# Mutating a nanobody against a response regulator receiver domain

Our starting design is a 113-residue nanobody with no reliably predicted position on its target, a response regulator receiver domain-containing protein from Reichenbachiellaceae.

Target sequence: MKKLKCVLLIDDDKDCNFLQKRTILRSTWVEYVEVARNGEMALEILKKAKFTPELIFLDINMPKMNGWEFLNELKKIKDTFEKKIVVIMLSSSLNPDDRVLAETYDIVGGFQSKYLDEASLKQILVDHFPTRFDFQQKASR

Starting nanobody: QVQLQESGGGLVQAGGSLRLSCAASGNTYSLNVMGWYRQAPGKEREFVAAISRSGGTRYADSVKGRFTISRDNAKNTVYLQMNSLKPEDTAVYYCASDFRAYWGQGTQVTVSS

Here is the predicted structure of the unmutated complex.
Amino acid sequence: MKKLKCVLLIDDDKDCNFLQKRTILRSTWVEYVEVARNGEMALEILKKAKFTPELIFLDINMPKMNGWEFLNELKKIKDTFEKKIVVIMLSSSLNPDDRVLAETYDIVGGFQSKYLDEASLKQILVDHFPTRFDFQQKASR
Amino acid sequence: QVQLQESGGGLVQAGGSLRLSCAASGNTYSLNVMGWYRQAPGKEREFVAAISRSGGTRYADSVKGRFTISRDNAKNTVYLQMNSLKPEDTAVYYCASDFRAYWGQGTQVTVSS
Repeated sequence: MKKLKCVLLIDDDKDCNFLQKRTILRSTWVEYVEVARNGEMALEILKKAKFTPELIFLDINMPKMNGWEFLNELKKIKDTFEKKIVVIMLSSSLNPDDRVLAETYDIVGGFQSKYLDEASLKQILVDHFPTRFDFQQKASR
Repeated sequence: QVQLQESGGGLVQAGGSLRLSCAASGNTYSLNVMGWYRQAPGKEREFVAAISRSGGTRYADSVKGRFTISRDNAKNTVYLQMNSLKPEDTAVYYCASDFRAYWGQGTQVTVSS
């Protein structure tokens, strides 16, 4: 099983970031977790990153630069990175309008409830990084 | 696993209409958003329209007012009604689900001037 090098968490809630970072690191599937508390900070991290985050968890509601505004800026620069970036939107509610809007962004690969757990992380990794993560049971005889 | 099968494509004169269908089979209980994408020759695949299980819709600006997406949850089928077709709508139309986790094989739409 090959770890993801870097995941970026973008959420203005410090307690949520702490718990989710711990969940991600405890899984042992990710080497580094970077945290940004708003979209502006996230863009700075991306511009300076030694390792491009291949997976971003993005909260919609944030001050200064909300999740949609961040997506619009990321869309402009996504092709400057050496690796493809997948964004998973996080929401405290599963608003149907937000889910459909997220679908219009080709960089967005999913829309989840805000409270990421190990099972959700596993499914995301299988769906978007299948050559590195194969959690299927050993082949039957 | 989900399989998607498009139908309803064809050749149509500019100003005409077509209705595309996408039937989903397999483990369809998890399909929250379904949508249509299209790819013209030599171009990247682009978003056309999407619909949630509860009926919320979004459209690309280029098709607003001309195309209507709808869905029959009992049949696990999504539809794209395409009116006032233009030659620039010529493309292979693909059905996709749940943030492009599943794709159909595509159906050709050709609009002659």

Every structure and binding outcome here is computed, and none is measured. Each candidate is made from the best design so far, the incumbent, and compared with it. Numbering runs sequentially along each chain, without antibody conventions.

## G56M

A quick check on G56M, in CDR2: gain, loss or wash? A predicted gain. The binder now settles into a pose, with Met56 against the target's helical Asp97. Glycine has no side chain, so methionine plausibly supplies a missing foothold. We keep it.

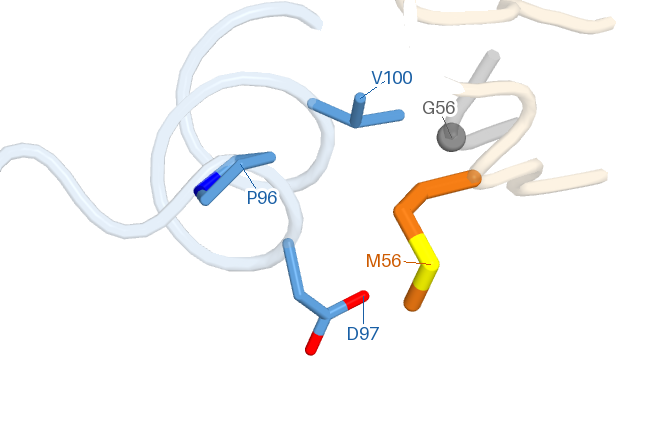
G56M beside target Pro96, Asp97 and Val100, with the old side chain gray, the new one orange and target residues blue. Each close-up shows one of several predicted models, with close polar atoms joined by dashes; the text goes by what most predictions agree on, which may be fewer bonds.

## F99Y and A101K

Does adding F99Y and A101K in CDR3 make the binder hold more tightly than the incumbent? Yes, far more tightly, by prediction. Binder Tyr99 keeps much of phenylalanine's seat, against target Ala102, Glu103 and Gly109 to Phe111, and adds a hydrogen bond to the backbone of target Arg99. Binder Lys101 forms a salt bridge with target Asp127, where alanine had no lasting contact. Both look useful, though we cannot divide the credit. Both carry forward.

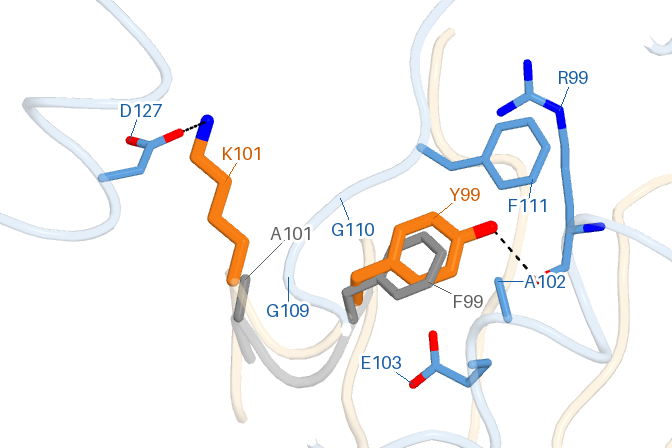
F99Y and A101K with target Arg99, Ala102, Glu103, Phe111 and Asp127.

## M56G and Y99F

Are the reversions M56G and Y99F worth making? Probably not; binding is predicted to fall. Gly56 gives up methionine's packing on target Pro96 and Asp97, and Phe99 lacks the hydroxyl that bonds to the target backbone. Binder Arg58 also loses its salt bridge with target Asp97. Either reversion could be responsible, and neither is kept.

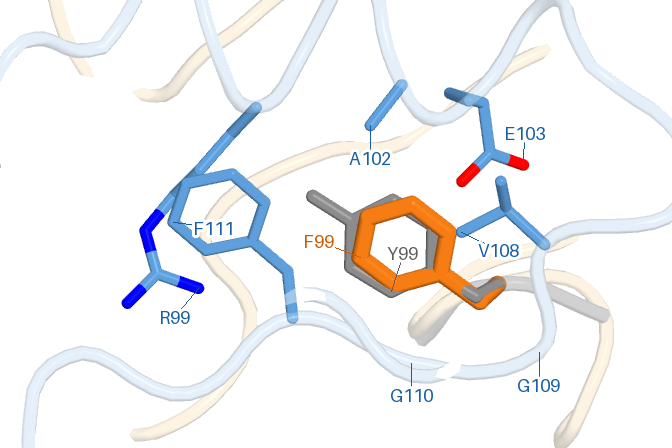
Y99F with target Arg99, Ala102, Glu103 and Val108 to Phe111.

## S52I

Would you call S52I, in CDR2, affinity-enhancing, affinity-reducing or neutral? Affinity-reducing, in the prediction. Serine only grazes target Pro96 and Val100, while isoleucine rests against both. The added contact does not explain the loss, though the space may suit a smaller residue. Ser52 stays.

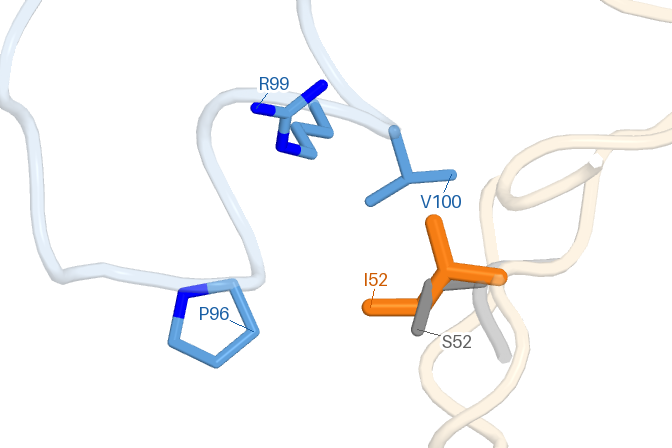
S52I near target Pro96, Arg99 and Val100.

## Y99A

Does Y99A make the binder less effective? Yes, it is predicted to. Alanine keeps the backbone hydrogen bond to target Glu103 but loses all the ring's contacts. Binder Arg100 and Lys101 shed contacts too, and binder Glu44 ends up near the target's similarly charged Asp106. The ring seems to help position its neighbors, and it stays.

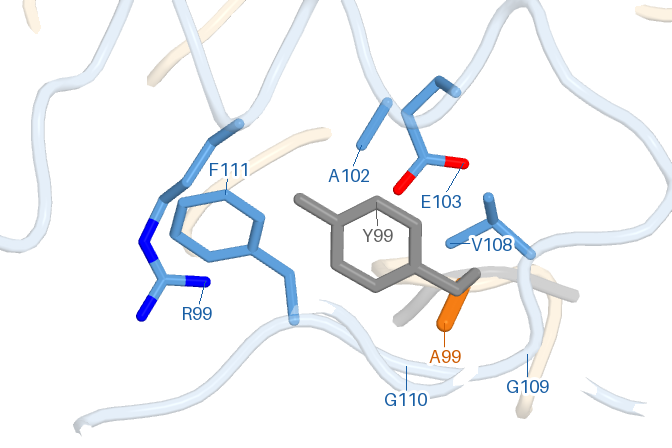
Y99A with target Arg99, Ala102, Glu103 and Val108 to Phe111.

## K101Y

What about K101Y: gain, loss or wash? A large predicted loss. Tyrosine still lies against target Asp127 and hydrogen-bonds to it, but the salt bridge is gone. A neutral hydroxyl appears to be a poor substitute for a positive charge beside this carboxylate. We keep Lys101.

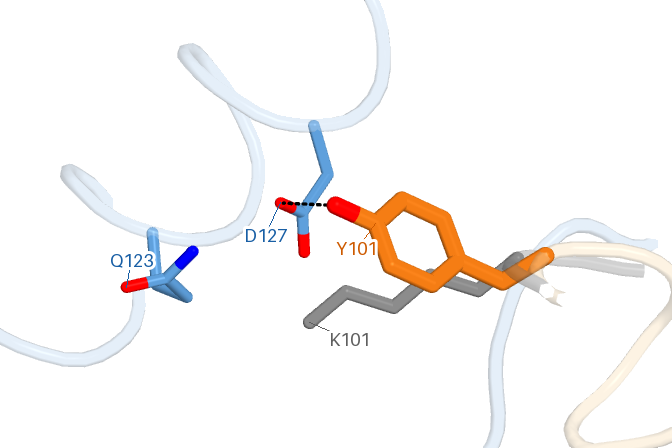
K101Y near target Gln123 and Asp127.

## N32E

Does the N32E variant, changed in CDR1, bind more tightly than the incumbent? Yes, it is expected to. Asparagine only brushes target Arg99, whereas the longer glutamate lies against it. Their opposite charges may also help, although no salt bridge is modelled. This candidate becomes the incumbent.

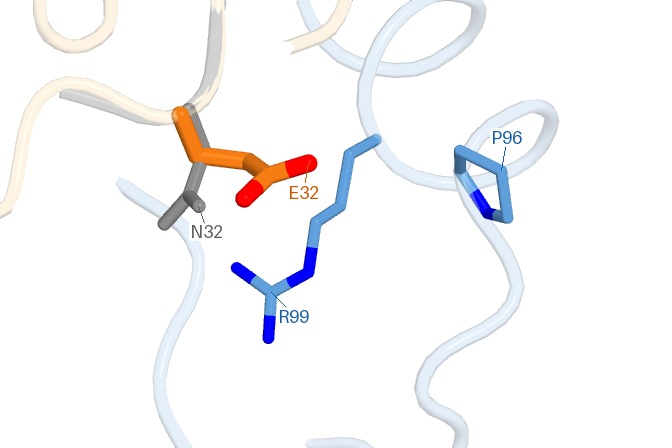
N32E near target Pro96 and Arg99.

## R100A and K101S

Is it worth trying R100A with K101S in CDR3? Probably not; predicted binding falls sharply, and no dependable pose remains. In the incumbent, binder Arg100 forms a salt bridge with target Glu103, touches Asp106 and hydrogen-bonds to the backbones of Glu103, Tyr105 and Val108. Binder Lys101 pairs with target Asp127. Removing both positive charges probably leaves this acidic surface without partners, but we cannot separate the two effects. Neither mutation is kept.

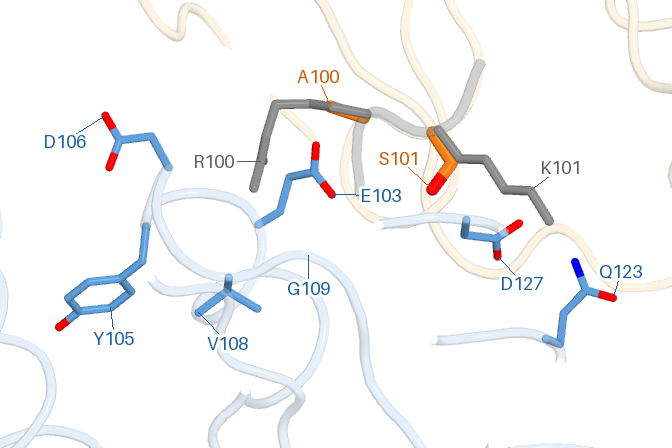
R100A and K101S, laid onto the earlier design's pose, with target Glu103, Tyr105, Asp106, Val108 and Asp127.

## V33L

How would you categorize V33L, in CDR1: enhancing, reducing or neutral? Strongly affinity-reducing, by prediction. Leucine meets the same target residues as valine, Arg99, Val100 and Glu103, and binder Tyr99 even picks up target Val108. The contacts give no clear reason, though one extra carbon may crowd the helix. Val33 stays.

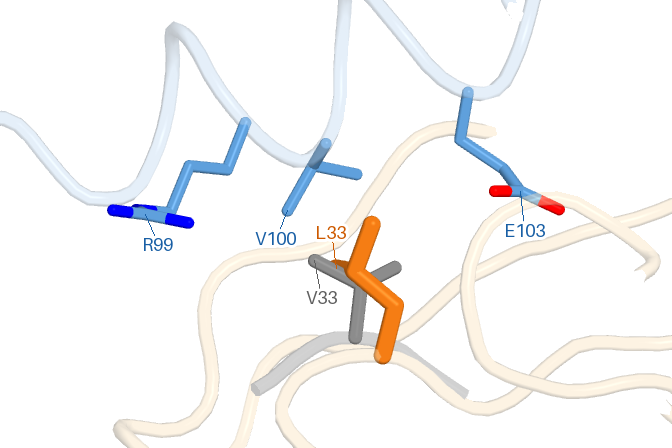
V33L against target Arg99, Val100 and Glu103.

## S52Y

Does S52Y leave the binder less effective? Yes, far less in the prediction, which can no longer place it with confidence. A large ring replaces a serine that just skims target Pro96 and Val100. Since isoleucine also fares worse here, we can infer limited room. Ser52 remains.

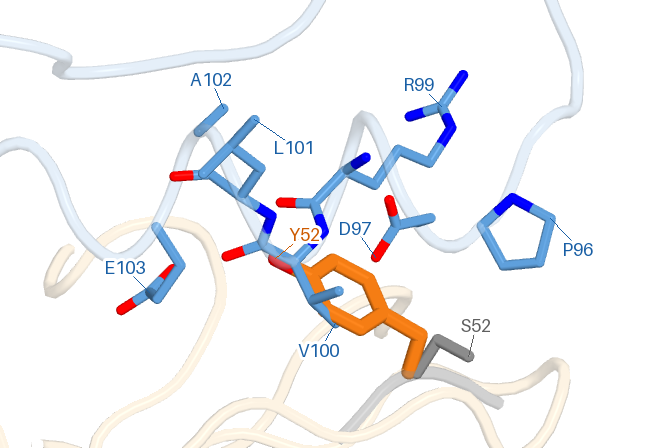
S52Y, laid onto the earlier design's pose, beside target Pro96, Asp97 and Arg99 to Glu103.

## Y99L

Is Y99L a gain, a loss or a wash? A predicted loss. Leucine covers much the same patch as tyrosine and adds target Val108, while binder Phe47 gains contact with target Glu103. But the hydrogen bond to the backbone of target Arg99 disappears. Hydrophobic bulk alone apparently cannot replace the ring and its hydroxyl, so Tyr99 stays.

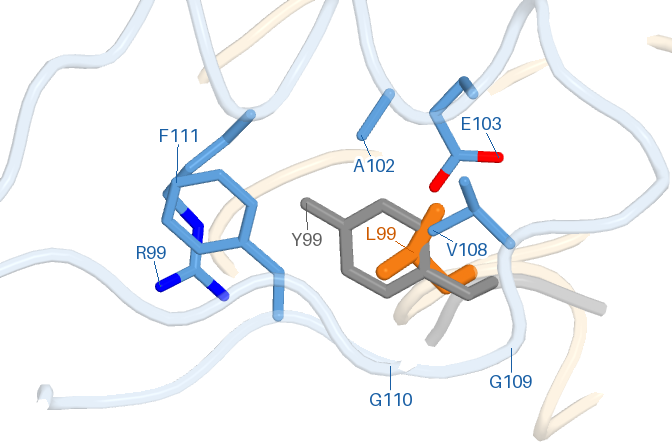
Y99L with target Arg99, Ala102, Glu103 and Val108 to Phe111.

## R100S

Does the R100S variant bind more tightly than the incumbent? No, far less tightly by prediction, and its pose becomes uncertain. Serine has neither the charge to pair with target Glu103 nor arginine's reach toward several backbone groups. Lys101 is still present, so losing binder Arg100 alone is enough to unsettle the modelled complex. We keep the arginine.

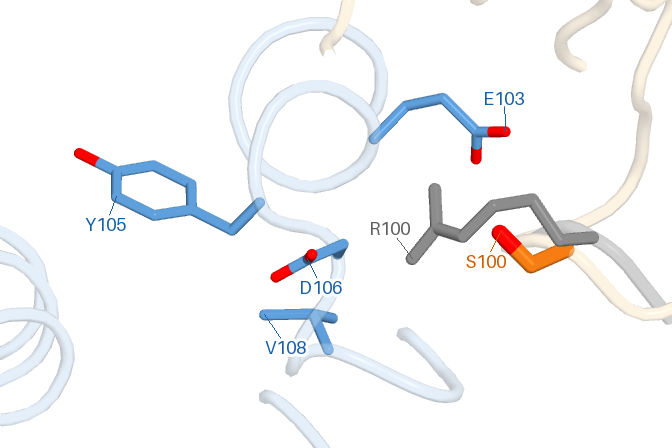
R100S near target Glu103, Tyr105, Asp106 and Val108.

## R58L and Y99V

Is R58L together with Y99V worth having? Probably not; a steep fall in binding is predicted, with no convincing pose. Binder Arg58, in CDR2, forms a salt bridge with target Asp97 and lies along Val100, Leu101 and Thr104. Leucine cannot supply that charge, and valine lacks tyrosine's ring and hydroxyl. Either change could matter, and both are dropped.

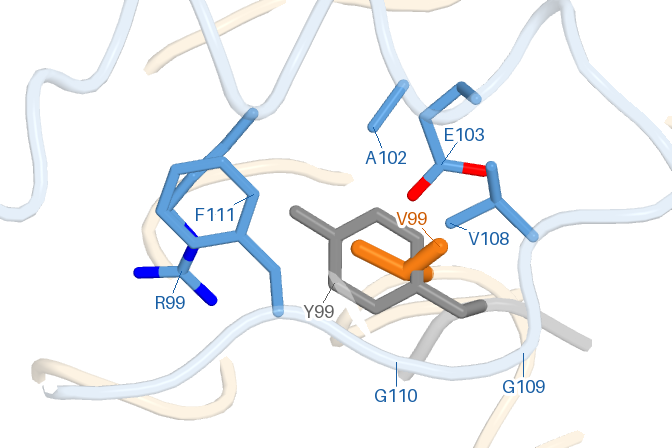
Y99V with target Arg99, Ala102, Glu103 and Val108 to Phe111.

## R58N

Where does R58N belong: enhancing, reducing or neutral? It is predicted to reduce affinity greatly. Asparagine still touches target Val100 and Thr104 but loses Leu101 and the salt bridge with Asp97. This position seems to need arginine's length and charge to span the helix face. Arg58 stays.

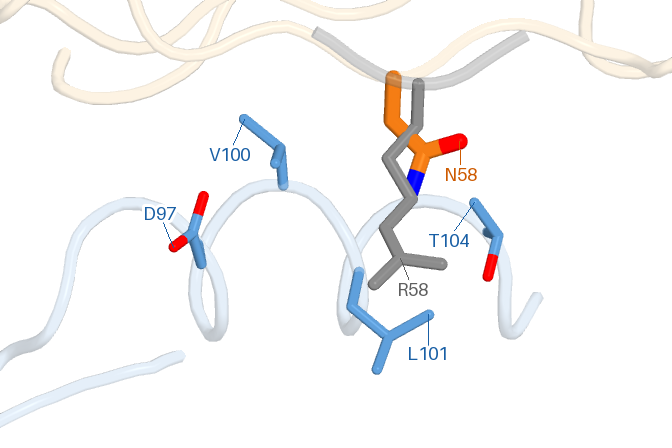
R58N with target Asp97, Val100, Leu101 and Thr104.

## A50I

Does A50I, in CDR2, make the binder less effective? Yes, much less, according to the prediction. Isoleucine meets target Glu103 just as alanine does, but binder Val33 loses its own contact with that residue. The branched side chain may wedge a close-fitting region apart. We retain Ala50.

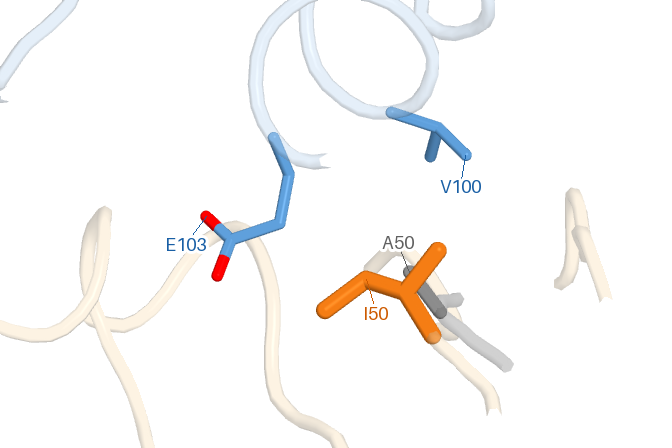
A50I beside target Val100 and Glu103.

## I51F

And I51F, next door in CDR2: gain, loss or wash? A predicted loss. Both side chains make only glancing contact with target Val100, and binder Glu32 actually gains a salt bridge with target Arg99. These contacts leave the result unexplained. Ile51 stays.

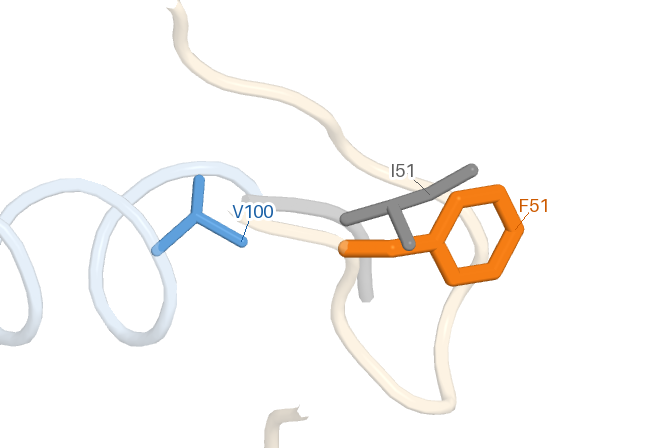
I51F near target Val100.

## E32S

Does the E32S variant hold the target more tightly than the incumbent? No, less tightly, by prediction. Serine scarcely reaches target Arg99, much like the original asparagine. Both short, neutral residues trail glutamate, suggesting that length, negative charge or both help here. Glu32 remains.

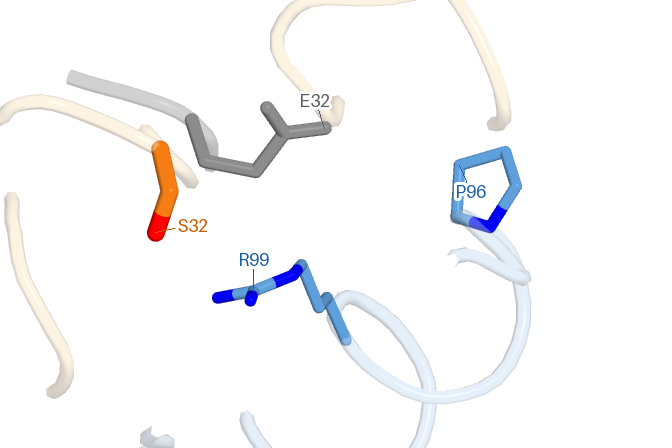
E32S near target Pro96 and Arg99.

## E32L and K101R

Would E32L with K101R be worthwhile? Probably not; binding is predicted to drop a long way. Binder Leu32 still rests against target Arg99 but offers no opposite charge. Binder Arg101 keeps the salt bridge with target Asp127 but loses lysine's packing there. We cannot tell which change costs more, and the incumbent stands.

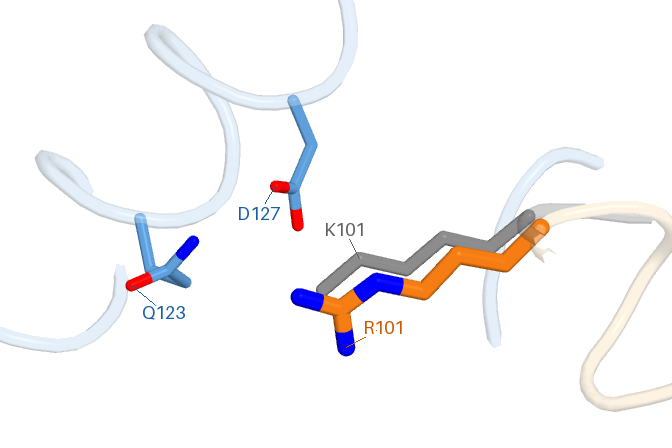
K101R near target Gln123 and Asp127.

## What does this target want from a binder?

The best design overall carries N32E, G56M, F99Y and A101K. It is predicted to bind far better than the start, with moderate confidence in its modelled interface.

Final nanobody: QVQLQESGGGLVQAGGSLRLSCAASGNTYSLEVMGWYRQAPGKEREFVAAISRSGMTRYADSVKGRFTISRDNAKNTVYLQMNSLKPEDTAVYYCASDYRKYWGQGTQVTVSS

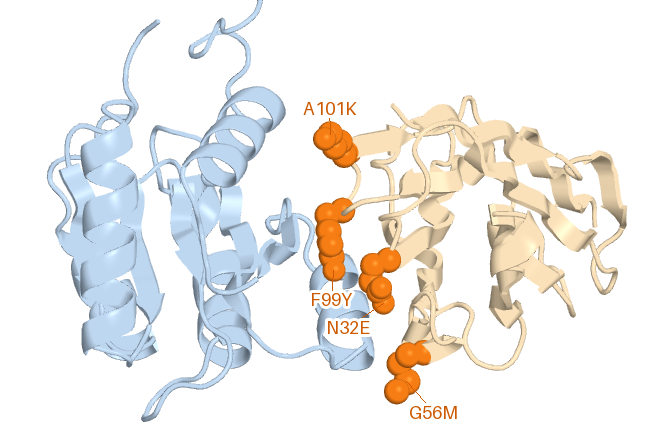
The final complex, with the target pale blue, the binder pale orange and side chains that differ from the start as orange spheres.

The predictions favor a binder that covers the target's helix from Pro96 to Thr104, the following loop and strand, and Asp127 on another helix. Long, positive side chains carry much of this interface: binder Arg58 pairs with target Asp97, Arg100 with Glu103 and Lys101 with Asp127. Each tested single replacement that removes one of these charges brings a large predicted loss.

At binder position 99 they favor tyrosine, whose ring lies between helix and strand while its hydroxyl reaches the target backbone. They also favor glutamate at binder position 32, facing target Arg99, and methionine at 56, against target Pro96 and Asp97. The binder's framework contributes in the model too, with Tyr37 hydrogen-bonding to target Glu103 and Phe47 resting on Thr104, though neither is varied.

What should we avoid? The predictions discourage extra bulk at binder Val33, Ala50, Ile51 and Ser52, even where a larger residue keeps or adds contacts. They favor compact side chains close to the helix, with long, charged ones reaching out to partners of opposite charge.